# Redesigning an antibody Fv against MecI

The target was the bacterial methicillin resistance regulatory protein MecI: MGKKQNKSTQMKPTDGEQEILSALWALEKATVRQVYTELSGKRDVGYTTVLKLMQIMFEKGLLDRDETSRSHMYWPRQKAQVTQRRLVNDFVQKVFGGSTGKLVLNALSTKKATPAEIADIRKMLDEMGADE

The starting Fv, with heavy (HC) and light (LC) chains each numbered sequentially, was: VH: EVQLQQSGAELVRPGALVKLSCKASGFTISTYFMHWVKQRPEQGLEWIGRIFPLEDYRIYDPKFQGKASITADTSSNTAYLQLSSLTSEDTAVYYCARVLPFTEDDYLDYWGQGTSVTVSS VL: DIQMTQSPASLSVSVGETVTITCRASENIGNKLAWYQQKQGKSPQLLVYAASNLADGVPSRFSGSGSGTQYSLKINSLQSEDFGNYYCQHGNADPPITFGGGTKLEIK

In silico complex, binder last:
């Protein structure tokens, strides 16, 4: 319960760390080489940079790794939803004064949601209202 | 070729502050871990800490928290070690070292020549 | 913290002999171990990393072995340039990196 959970729960990823987390959520488990290949298709990034960031992220408790082979396999310690909720909460506090409603309205105003996404949002809102 | 050139010897009084430099050539420090290691006379090696200059990410041995400050200037390709509130226990040779590339753990493949710091009482 | 215990502390041997230096870690370090050579008045130089990989330019008479908590550096057919101090190191920064206490290799 103690040190491991506290360490990973309180850490906020840097922009570079968030990119690596997003790649690993898609890959599930990956070597440094595989993460590098995923990221280098999107932007100019060095192999050594990815390697050192993933080493740091393992040390910080953002990643776990399997060391049984020469090329270690890494995966995120926390599921995407947990990290995403933490980032959303921080963004709500810092930018929208704690107002989840302002964040949601701004997000929907600036990005086009798909019909499937709209349906999911409606369902969620309906379920919240049903508890009243 | 890869070289780490450290600043010259320091003779300082107790309570003073000193800043040591480690200039790299043959590689760019921004994407490497740069380490600092202490060696007191006729004693072994003590790890002080390391920096990842690209992210300004630093980690120290707890024994050196408050004593040592590691920084880097990527424009001059130089790492620095600042030691504060010097005592006779700080009399040592201080090495900078680079992490071996292409490994996922810390092994130190190139070392500077060392800087001798003497704290006279 | 991981304690690294080297033995022996010193060794007096002749050129041509085979030498083994050991390093014990206080916990399993998963082969994250390096060996360094430091000749008098010089900086340390990497010999072995990840327990058994020779660094570039290191003569094949050096070899590293071990796993778990126990590791060894072996020097076959000792040469006059091999005298000096030897240190092991575990390769993680958390817990902090620690070095063994060293082994002084002297000519007999």
């Amino acid at each position: 319960m103690g040190k491991k959970q506290n360490k990973s729960t309180q850490m906020k990823p840097t922009d570079g760390e968030q990119e690596i987390l997003s790649a690993l959520w898609a890959l599930e488990k990956a070597t440094v080489r595989q993460v590098y290949t995923e990221l280098s298709g999107k932007r100019d990034v060095g192999y050594t940079t990815v390697l050192k960031l993933m080493q740091i992220m393992f040390e910080k408790g953002l990643l776990d790794r399997d060391e049984t082979s020469r090329s270690h396999m890494y995966w995120p310690r926390q599921k995407a939803q947990v990290t995403q909720r933490r980032l959303v909460n921080d963004f709500v506090q810092k930018v929208f004064g704690g107002s989840t409603g302002k964040l949601v309205l701004n997000a929907l105003s600036t990005k086009k949601a798909t019909p499937a996404e709209i349906a999911d949002i409606r369902k969620m809102l309906d379920e919240m209202g049903a508890d009243e | 070729e890869v070289q780490l050139q450290q600043s010259g010897a320091e003779l300082v009084r107790p309570g003073a502050l000193v800043k040591l430099s480690c200039k790299a050539s043959g590689f760019t420090i921004s994407t490497y871990f740069m380490h600092w290691v202490k060696q007191r006379p006729e004693q072994g090696l003590e790890w002080i800490g390391r920096i990842f200059p690209l992210e300004d990410y630093r980690i120290y041995d707890p024994k050196f928290q408050g004593k040592a400050s590691i920084t880097a200037d990527t424009s001059s390709n130089t790492a620095y070690l600042q030691l504060s509130s010097l005592t006779s226990e700080d009399t040592a040779v201080y090495y900078c070292a680079r992490v071996l590339p292409f490994t996922e753990d810390d092994y130190l493949d190139y070392w500077g020549q060392g800087t001798s710091v003497t704290v006279s009482s | 913290d991981i304690q690294m215990t080297q033995s022996p502390a010193s060794l007096s041997v002749s050129v041509g002999e085979t030498v083994t230096i050991t390093c014990r870690a206080s916990e399993n370090i998963g082969n994250k171990l390096a060996w360094y050579q430091q000749k008098q008045g010089k900086s340390p130089q990497l010999l072995v990393y990840a327990a058994s990989n020779l660094a570039d330019g290191v003569p094949s008479r050096f070899s590293g072995s071990g796993s778990g908590t126990q590791y060894s550096l072996k020097i076959n057919s000792l040469q006059s340039e091999d005298f000096g101090n030897y240190y092991c190191q575990h390769g993680n920064a958390d817990p902090p990196i620690t070095f063994g206490g060293g082994t002084k290799l002297e000519i007999k």

All structures and binding outcomes here are predictions from modeling, not measurements.

## Round 1: LC D94R

The LC D94R variant's predicted binding was indistinguishable from that of the starting design, which remained the parent. LC Asp94 had only grazed MecI Glu59, and arginine found no lasting partner. With so little contact, even a charge reversal seemed to matter little.

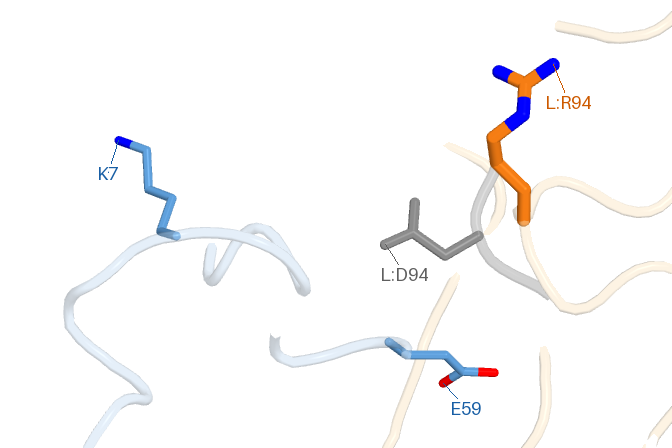
LC D94R near MecI Lys7 and Glu59, with the old side chain gray, the new one orange and target residues blue. Each close-up shows one of several predicted models, with close polar atoms joined by dashes; the discussion ignores those that don't recur across predictions.

## Round 2: HC D105I

HC D105I probably made little difference to binding, and the parent stayed. The replacement gave up a salt bridge to MecI Arg65 and packed against MecI His72 instead, while LC Ala93 picked up MecI Phe58. The new packing may have offset the lost charge pair.

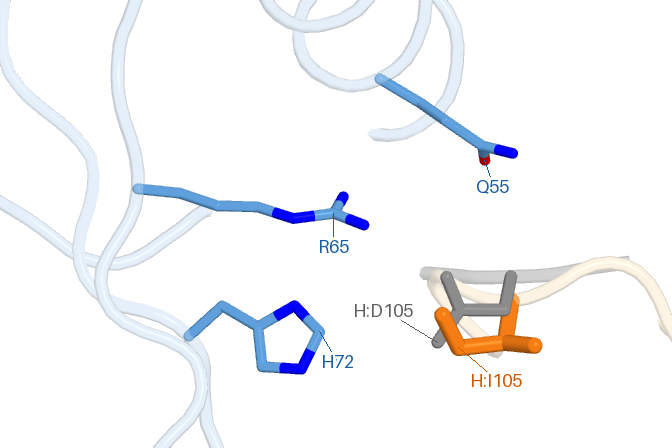
HC D105I with MecI Gln55, Arg65 and His72.

## Round 3: HC F33L, T103W and E104L

For HC F33L, T103W and E104L together, the model expected binding to fall sharply, so the parent was kept. The variant could not be placed reliably on the target. In the parent, HC Thr103 made a backbone hydrogen bond to MecI Lys52, and HC Glu104 lay against MecI Val32, Leu51, His72 and Tyr74, hydrogen bonding to the tyrosine. Tryptophan adds considerable bulk and leucine cannot make side-chain hydrogen bonds, but no single cause could be identified.

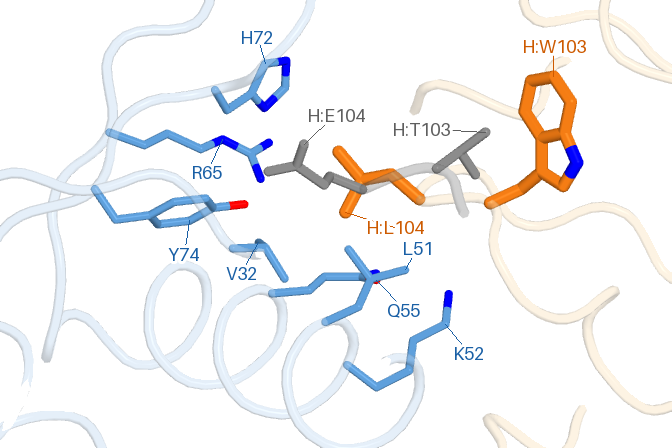
HC E104L and T103W with MecI Val32, Leu51, Lys52, Gln55, Arg65, His72 and Tyr74.

## Round 4: HC F33L

Given HC F33L alone, predicted binding rose, and this variant became the parent. Phenylalanine had touched MecI Lys52, Gln55 and Ile56, whereas leucine kept only Ile56. Elsewhere, HC Thr31, Leu54 and Glu55 gained contacts with MecI Thr49, Leu53 and Thr14, respectively. The smaller side chain may have let the neighboring loops settle against the target. Round 3's failure therefore probably involved its other replacements.

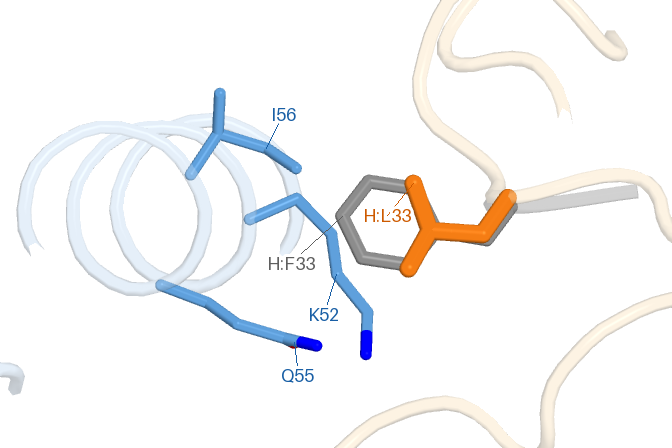
HC F33L with MecI Lys52, Gln55 and Ile56.

## Round 5: HC V99D, T103S and E104D; LC A93T

With HC V99D, T103S and E104D plus LC A93T, the binder appeared to bind more tightly in the model, and all four were carried forward. HC Asp99 formed a salt bridge with MecI Lys52, which valine had scarcely reached, and HC Ser103 preserved the backbone bond to that lysine.

The shorter HC Asp104 lost touch with MecI Val32 but added a salt bridge to Arg65 while retaining hydrogen bonds to His72 and Tyr74. LC Thr93 packed against MecI Gln55 and hydrogen bonded to Arg65. Better pairing with the target's positive charges plausibly helped, though the credit belonged to the group.

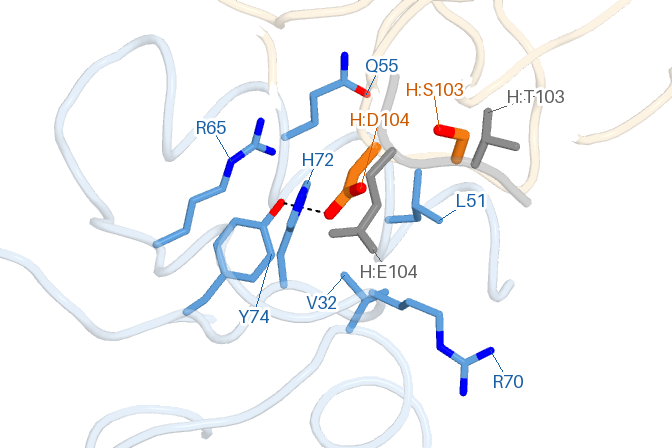
HC E104D and T103S with MecI Val32, Leu51, Gln55, Arg65, Arg70, His72 and Tyr74.

## Round 6: HC L33F, D99V and P101D; LC P95S

Set against the parent, the variant with HC L33F, D99V and P101D plus LC P95S had far inferior predicted binding and was dropped. No dependable complex emerged. It undid two earlier replacements, removing the acid that paired with MecI Lys52. It also replaced HC Pro101 and LC Pro95, which had rested on MecI Thr48 and Glu59, respectively. Altered loop shapes may have compounded the lost salt bridge.

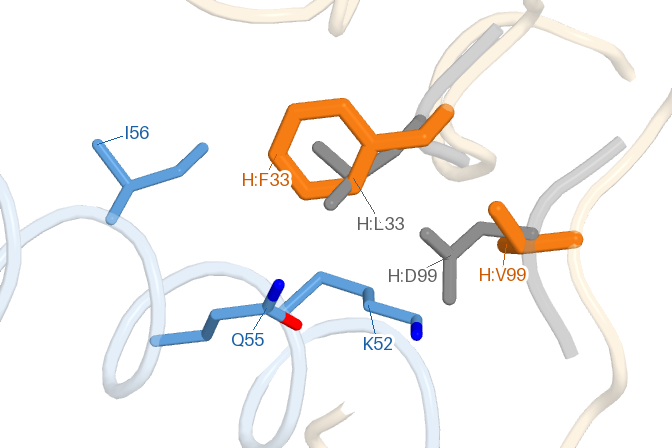
HC L33F and D99V with MecI Lys52, Gln55 and Ile56.

## Round 7: HC T31H, F52Q and E55K; LC D94Q

HC T31H, F52Q and E55K with LC D94Q probably impaired binding severely, and the parent stood. The model found no convincing way to dock this variant. HC Phe52 had covered MecI Lys52, Leu53 and Ile56, a largely hydrophobic surface less suited to glutamine. HC Glu55 had paired with MecI Lys60, which a lysine could repel. HC Thr31's packing on MecI Thr49 and LC Asp94's salt bridge to MecI Lys4 were also at stake, so the cause remained unresolved.

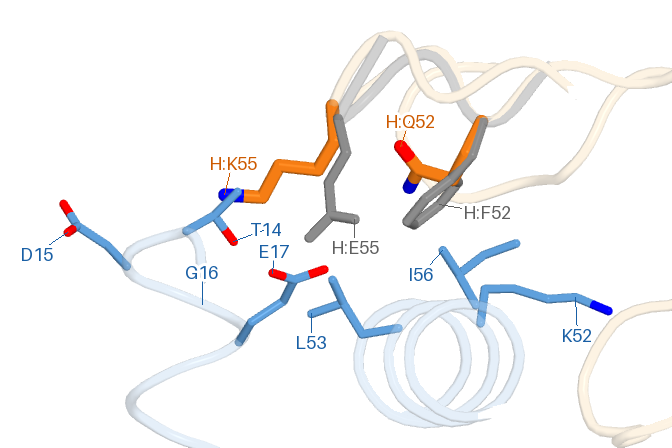
HC E55K and F52Q, overlaid on the parent's pose, with MecI Thr14, Asp15, Gly16, Glu17, Lys52, Leu53 and Ile56.

## Round 8: HC D104V

For HC D104V, the model expected binding to fall, so aspartate stayed. Valine still packed on MecI Leu51 and made a backbone hydrogen bond to Gln55, but the bonds to Arg65, His72 and Tyr74 disappeared. HC Asp105 also lost its salt bridge, and HC Tyr32 and Pro101 let go of MecI Thr48. This lone replacement suggested that the acid both satisfied a polar pocket and anchored the surrounding loop.

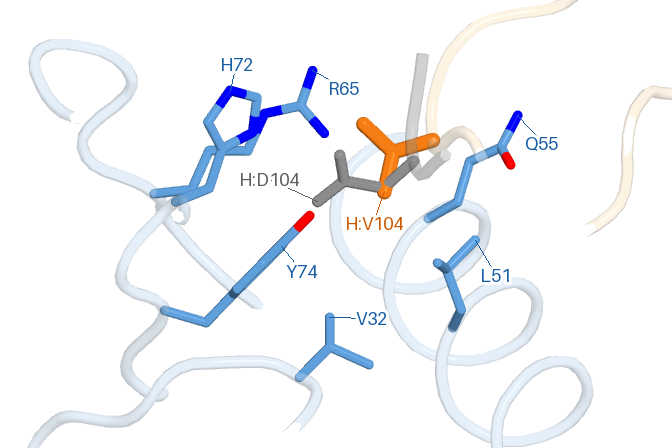
HC D104V with MecI Val32, Leu51, Gln55, Arg65, His72 and Tyr74.

## Round 9: HC E55Q, I59L and D106P; LC D94K

Given HC E55Q, I59L and D106P with LC D94K, predicted binding dropped, leaving the parent in place. HC Gln55 hydrogen bonded to MecI Glu17 and Lys60, but lacked glutamate's salt bridge and its bond to MecI Thr14. HC Leu59 drew back from MecI Glu59, HC Pro106 lost the hydrogen bond to MecI Gln55, and LC Lys94 gave up MecI Lys4. Several modest losses may have added up.

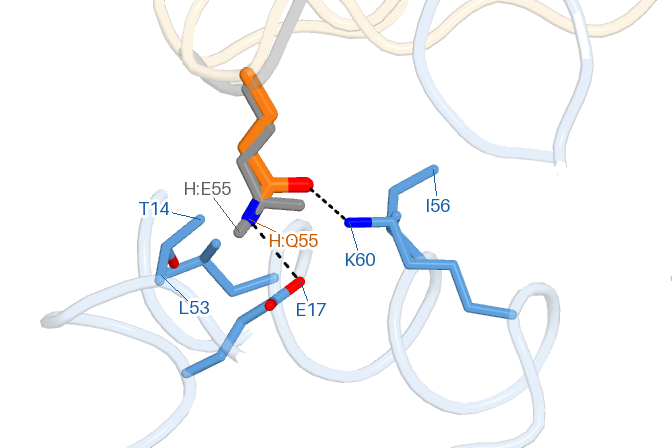
HC E55Q with MecI Thr14, Glu17, Leu53, Ile56 and Lys60.

## Round 10: HC L33P and Y57F; LC E27D

With HC L33P and Y57F plus LC E27D, the modeled binder appeared to bind less tightly, and none was retained. HC Pro33 touched MecI Lys52 but no longer Ile56. HC Phe57, lacking tyrosine's hydroxyl, kept MecI Ile56 and Lys60 but lost Glu59. LC position 27 had no stable contact either way, making the HC replacements the likelier causes.

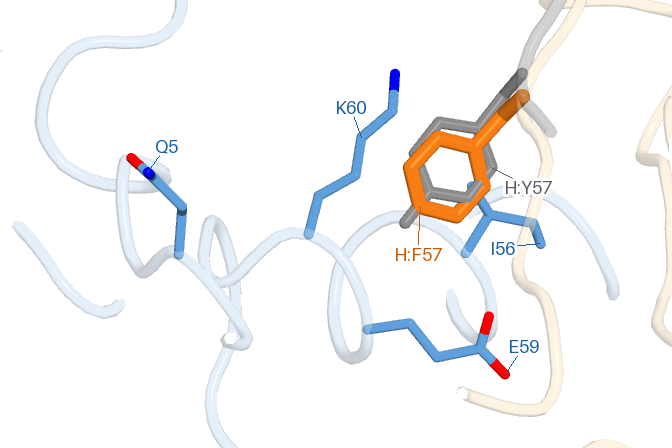
HC Y57F with MecI Gln5, Ile56, Glu59 and Lys60.

## Round 11: HC P101S; LC G30N and T93S

The variant with HC P101S, LC G30N and LC T93S showed superior predicted binding and became the parent. HC Ser101 kept the backbone bond to MecI Thr48 without proline's packing. LC Asn30 reached MecI Glu67 and Thr68, where glycine had made no steady contact. LC Ser93 traded MecI Gln55 and Arg65 for packing on Phe58 and a hydrogen bond to Glu67. The wider LC footprint may have helped, as may a new backbone bond from HC Asp104 to MecI Gln55.

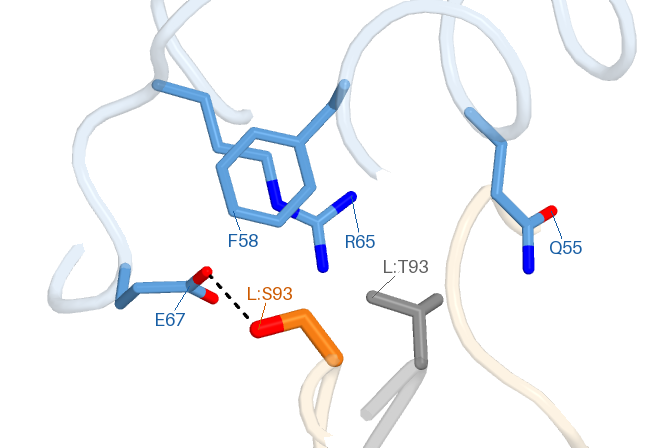
LC T93S with MecI Gln55, Phe58, Arg65 and Glu67.

## Round 12: LC S93A

LC S93A probably left binding about the same, and the parent kept its serine. Alanine still packed against MecI Phe58 but could not hydrogen bond to Glu67. That bond apparently contributed little, so it was unlikely to explain round 11's gain.

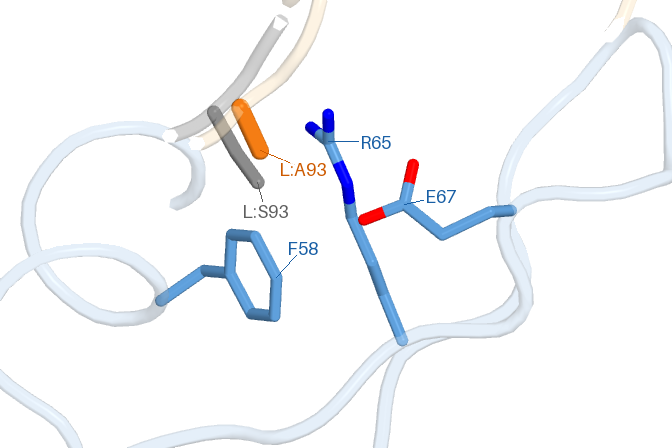
LC S93A with MecI Phe58, Arg65 and Glu67.

## Round 13: HC E55L, I59R and D99Q

For HC E55L, I59R and D99Q, the model expected binding to fall steeply, and the parent was unchanged. HC Leu55 still packed on MecI Thr14 and Leu53 but lost the Lys60 salt bridge. HC Gln99 exchanged the MecI Lys52 salt bridge for a hydrogen bond to MecI Gln55. HC Arg59 paired with MecI Glu59 but sat near the like-charged Lys7. The new charge pair apparently could not make up for these costs.

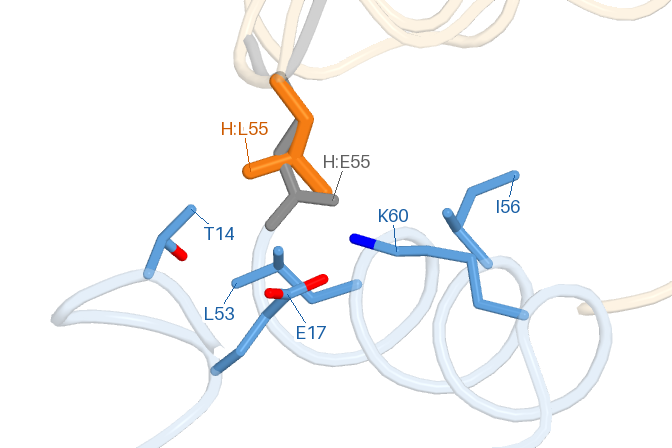
HC E55L with MecI Thr14, Glu17, Leu53, Ile56 and Lys60.

## Round 14: HC R50Y, Y57N and D104N; LC P95V

Given HC R50Y, Y57N and D104N with LC P95V, predicted binding dropped drastically, and the variant was discarded. No trustworthy pose was found. The replacements removed the charges pairing HC Arg50 with MecI Glu59 and HC Asp104 with MecI Arg65, along with the HC Tyr57 ring over MecI Ile56. LC Pro95 had made little contact but may have shaped its loop. Their separate effects remained unknown.

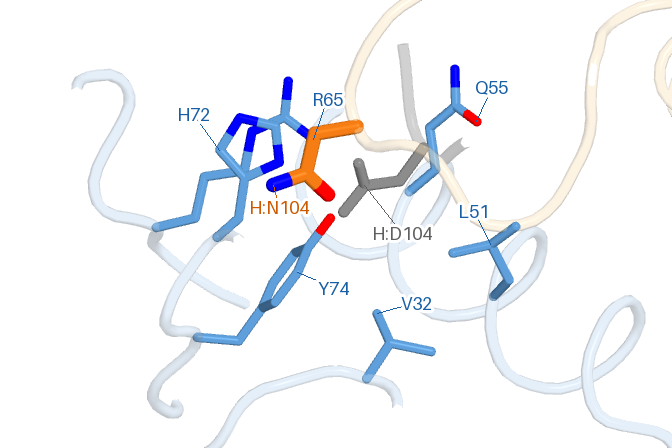
HC D104N, overlaid on the parent's pose, with MecI Val32, Leu51, Gln55, Arg65, His72 and Tyr74.

## What MecI wants from a binder

The best design came from round 11 and was predicted to bind far better than the start, with a confidently modeled interface. It carried HC F33L, V99D, P101S, T103S and E104D, plus LC G30N and A93S.

Its sequence was: VH: EVQLQQSGAELVRPGALVKLSCKASGFTISTYLMHWVKQRPEQGLEWIGRIFPLEDYRIYDPKFQGKASITADTSSNTAYLQLSSLTSEDTAVYYCARDLSFSDDDYLDYWGQGTSVTVSS VL: DIQMTQSPASLSVSVGETVTITCRASENINNKLAWYQQKQGKSPQLLVYAASNLADGVPSRFSGSGSGTQYSLKINSLQSEDFGNYYCQHGNSDPPITFGGGTKLEIK

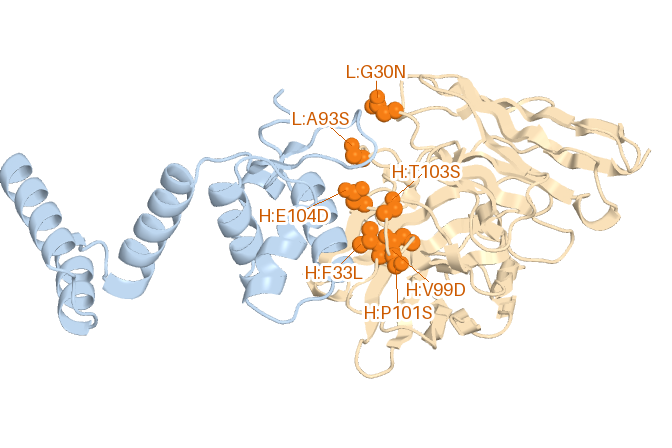
The final complex, with MecI pale blue, the Fv pale orange and side chains that differ from the start as orange spheres.

The predictions favored hydrophobic cover for the MecI helix bearing Leu53 and Ile56, supplied by HC Leu33, Phe52, Leu54 and Tyr57. At HC position 33, leucine was preferable to phenylalanine.

Around that patch, they favored matched charges. The clearest case was HC Asp104, among MecI Arg65, His72 and Tyr74. Evidence from grouped replacements also supported HC Asp99 for MecI Lys52, HC Glu55 for MecI Lys60 and HC Arg50 for MecI Glu59. Small serines at HC 101 and 103 accommodated backbone bonds to MecI Thr48 and Lys52, while LC Asn30 extended the interface to MecI Glu67 and Thr68.

LC 93 accepted serine or alanine, and LC 94 and HC 105 tolerated substantial changes in the starting design. The predictions argued against a hydrophobic residue at HC 104 and, less directly, against removing the other paired charges or swapping the aromatics at HC 52 and 57 for polar side chains.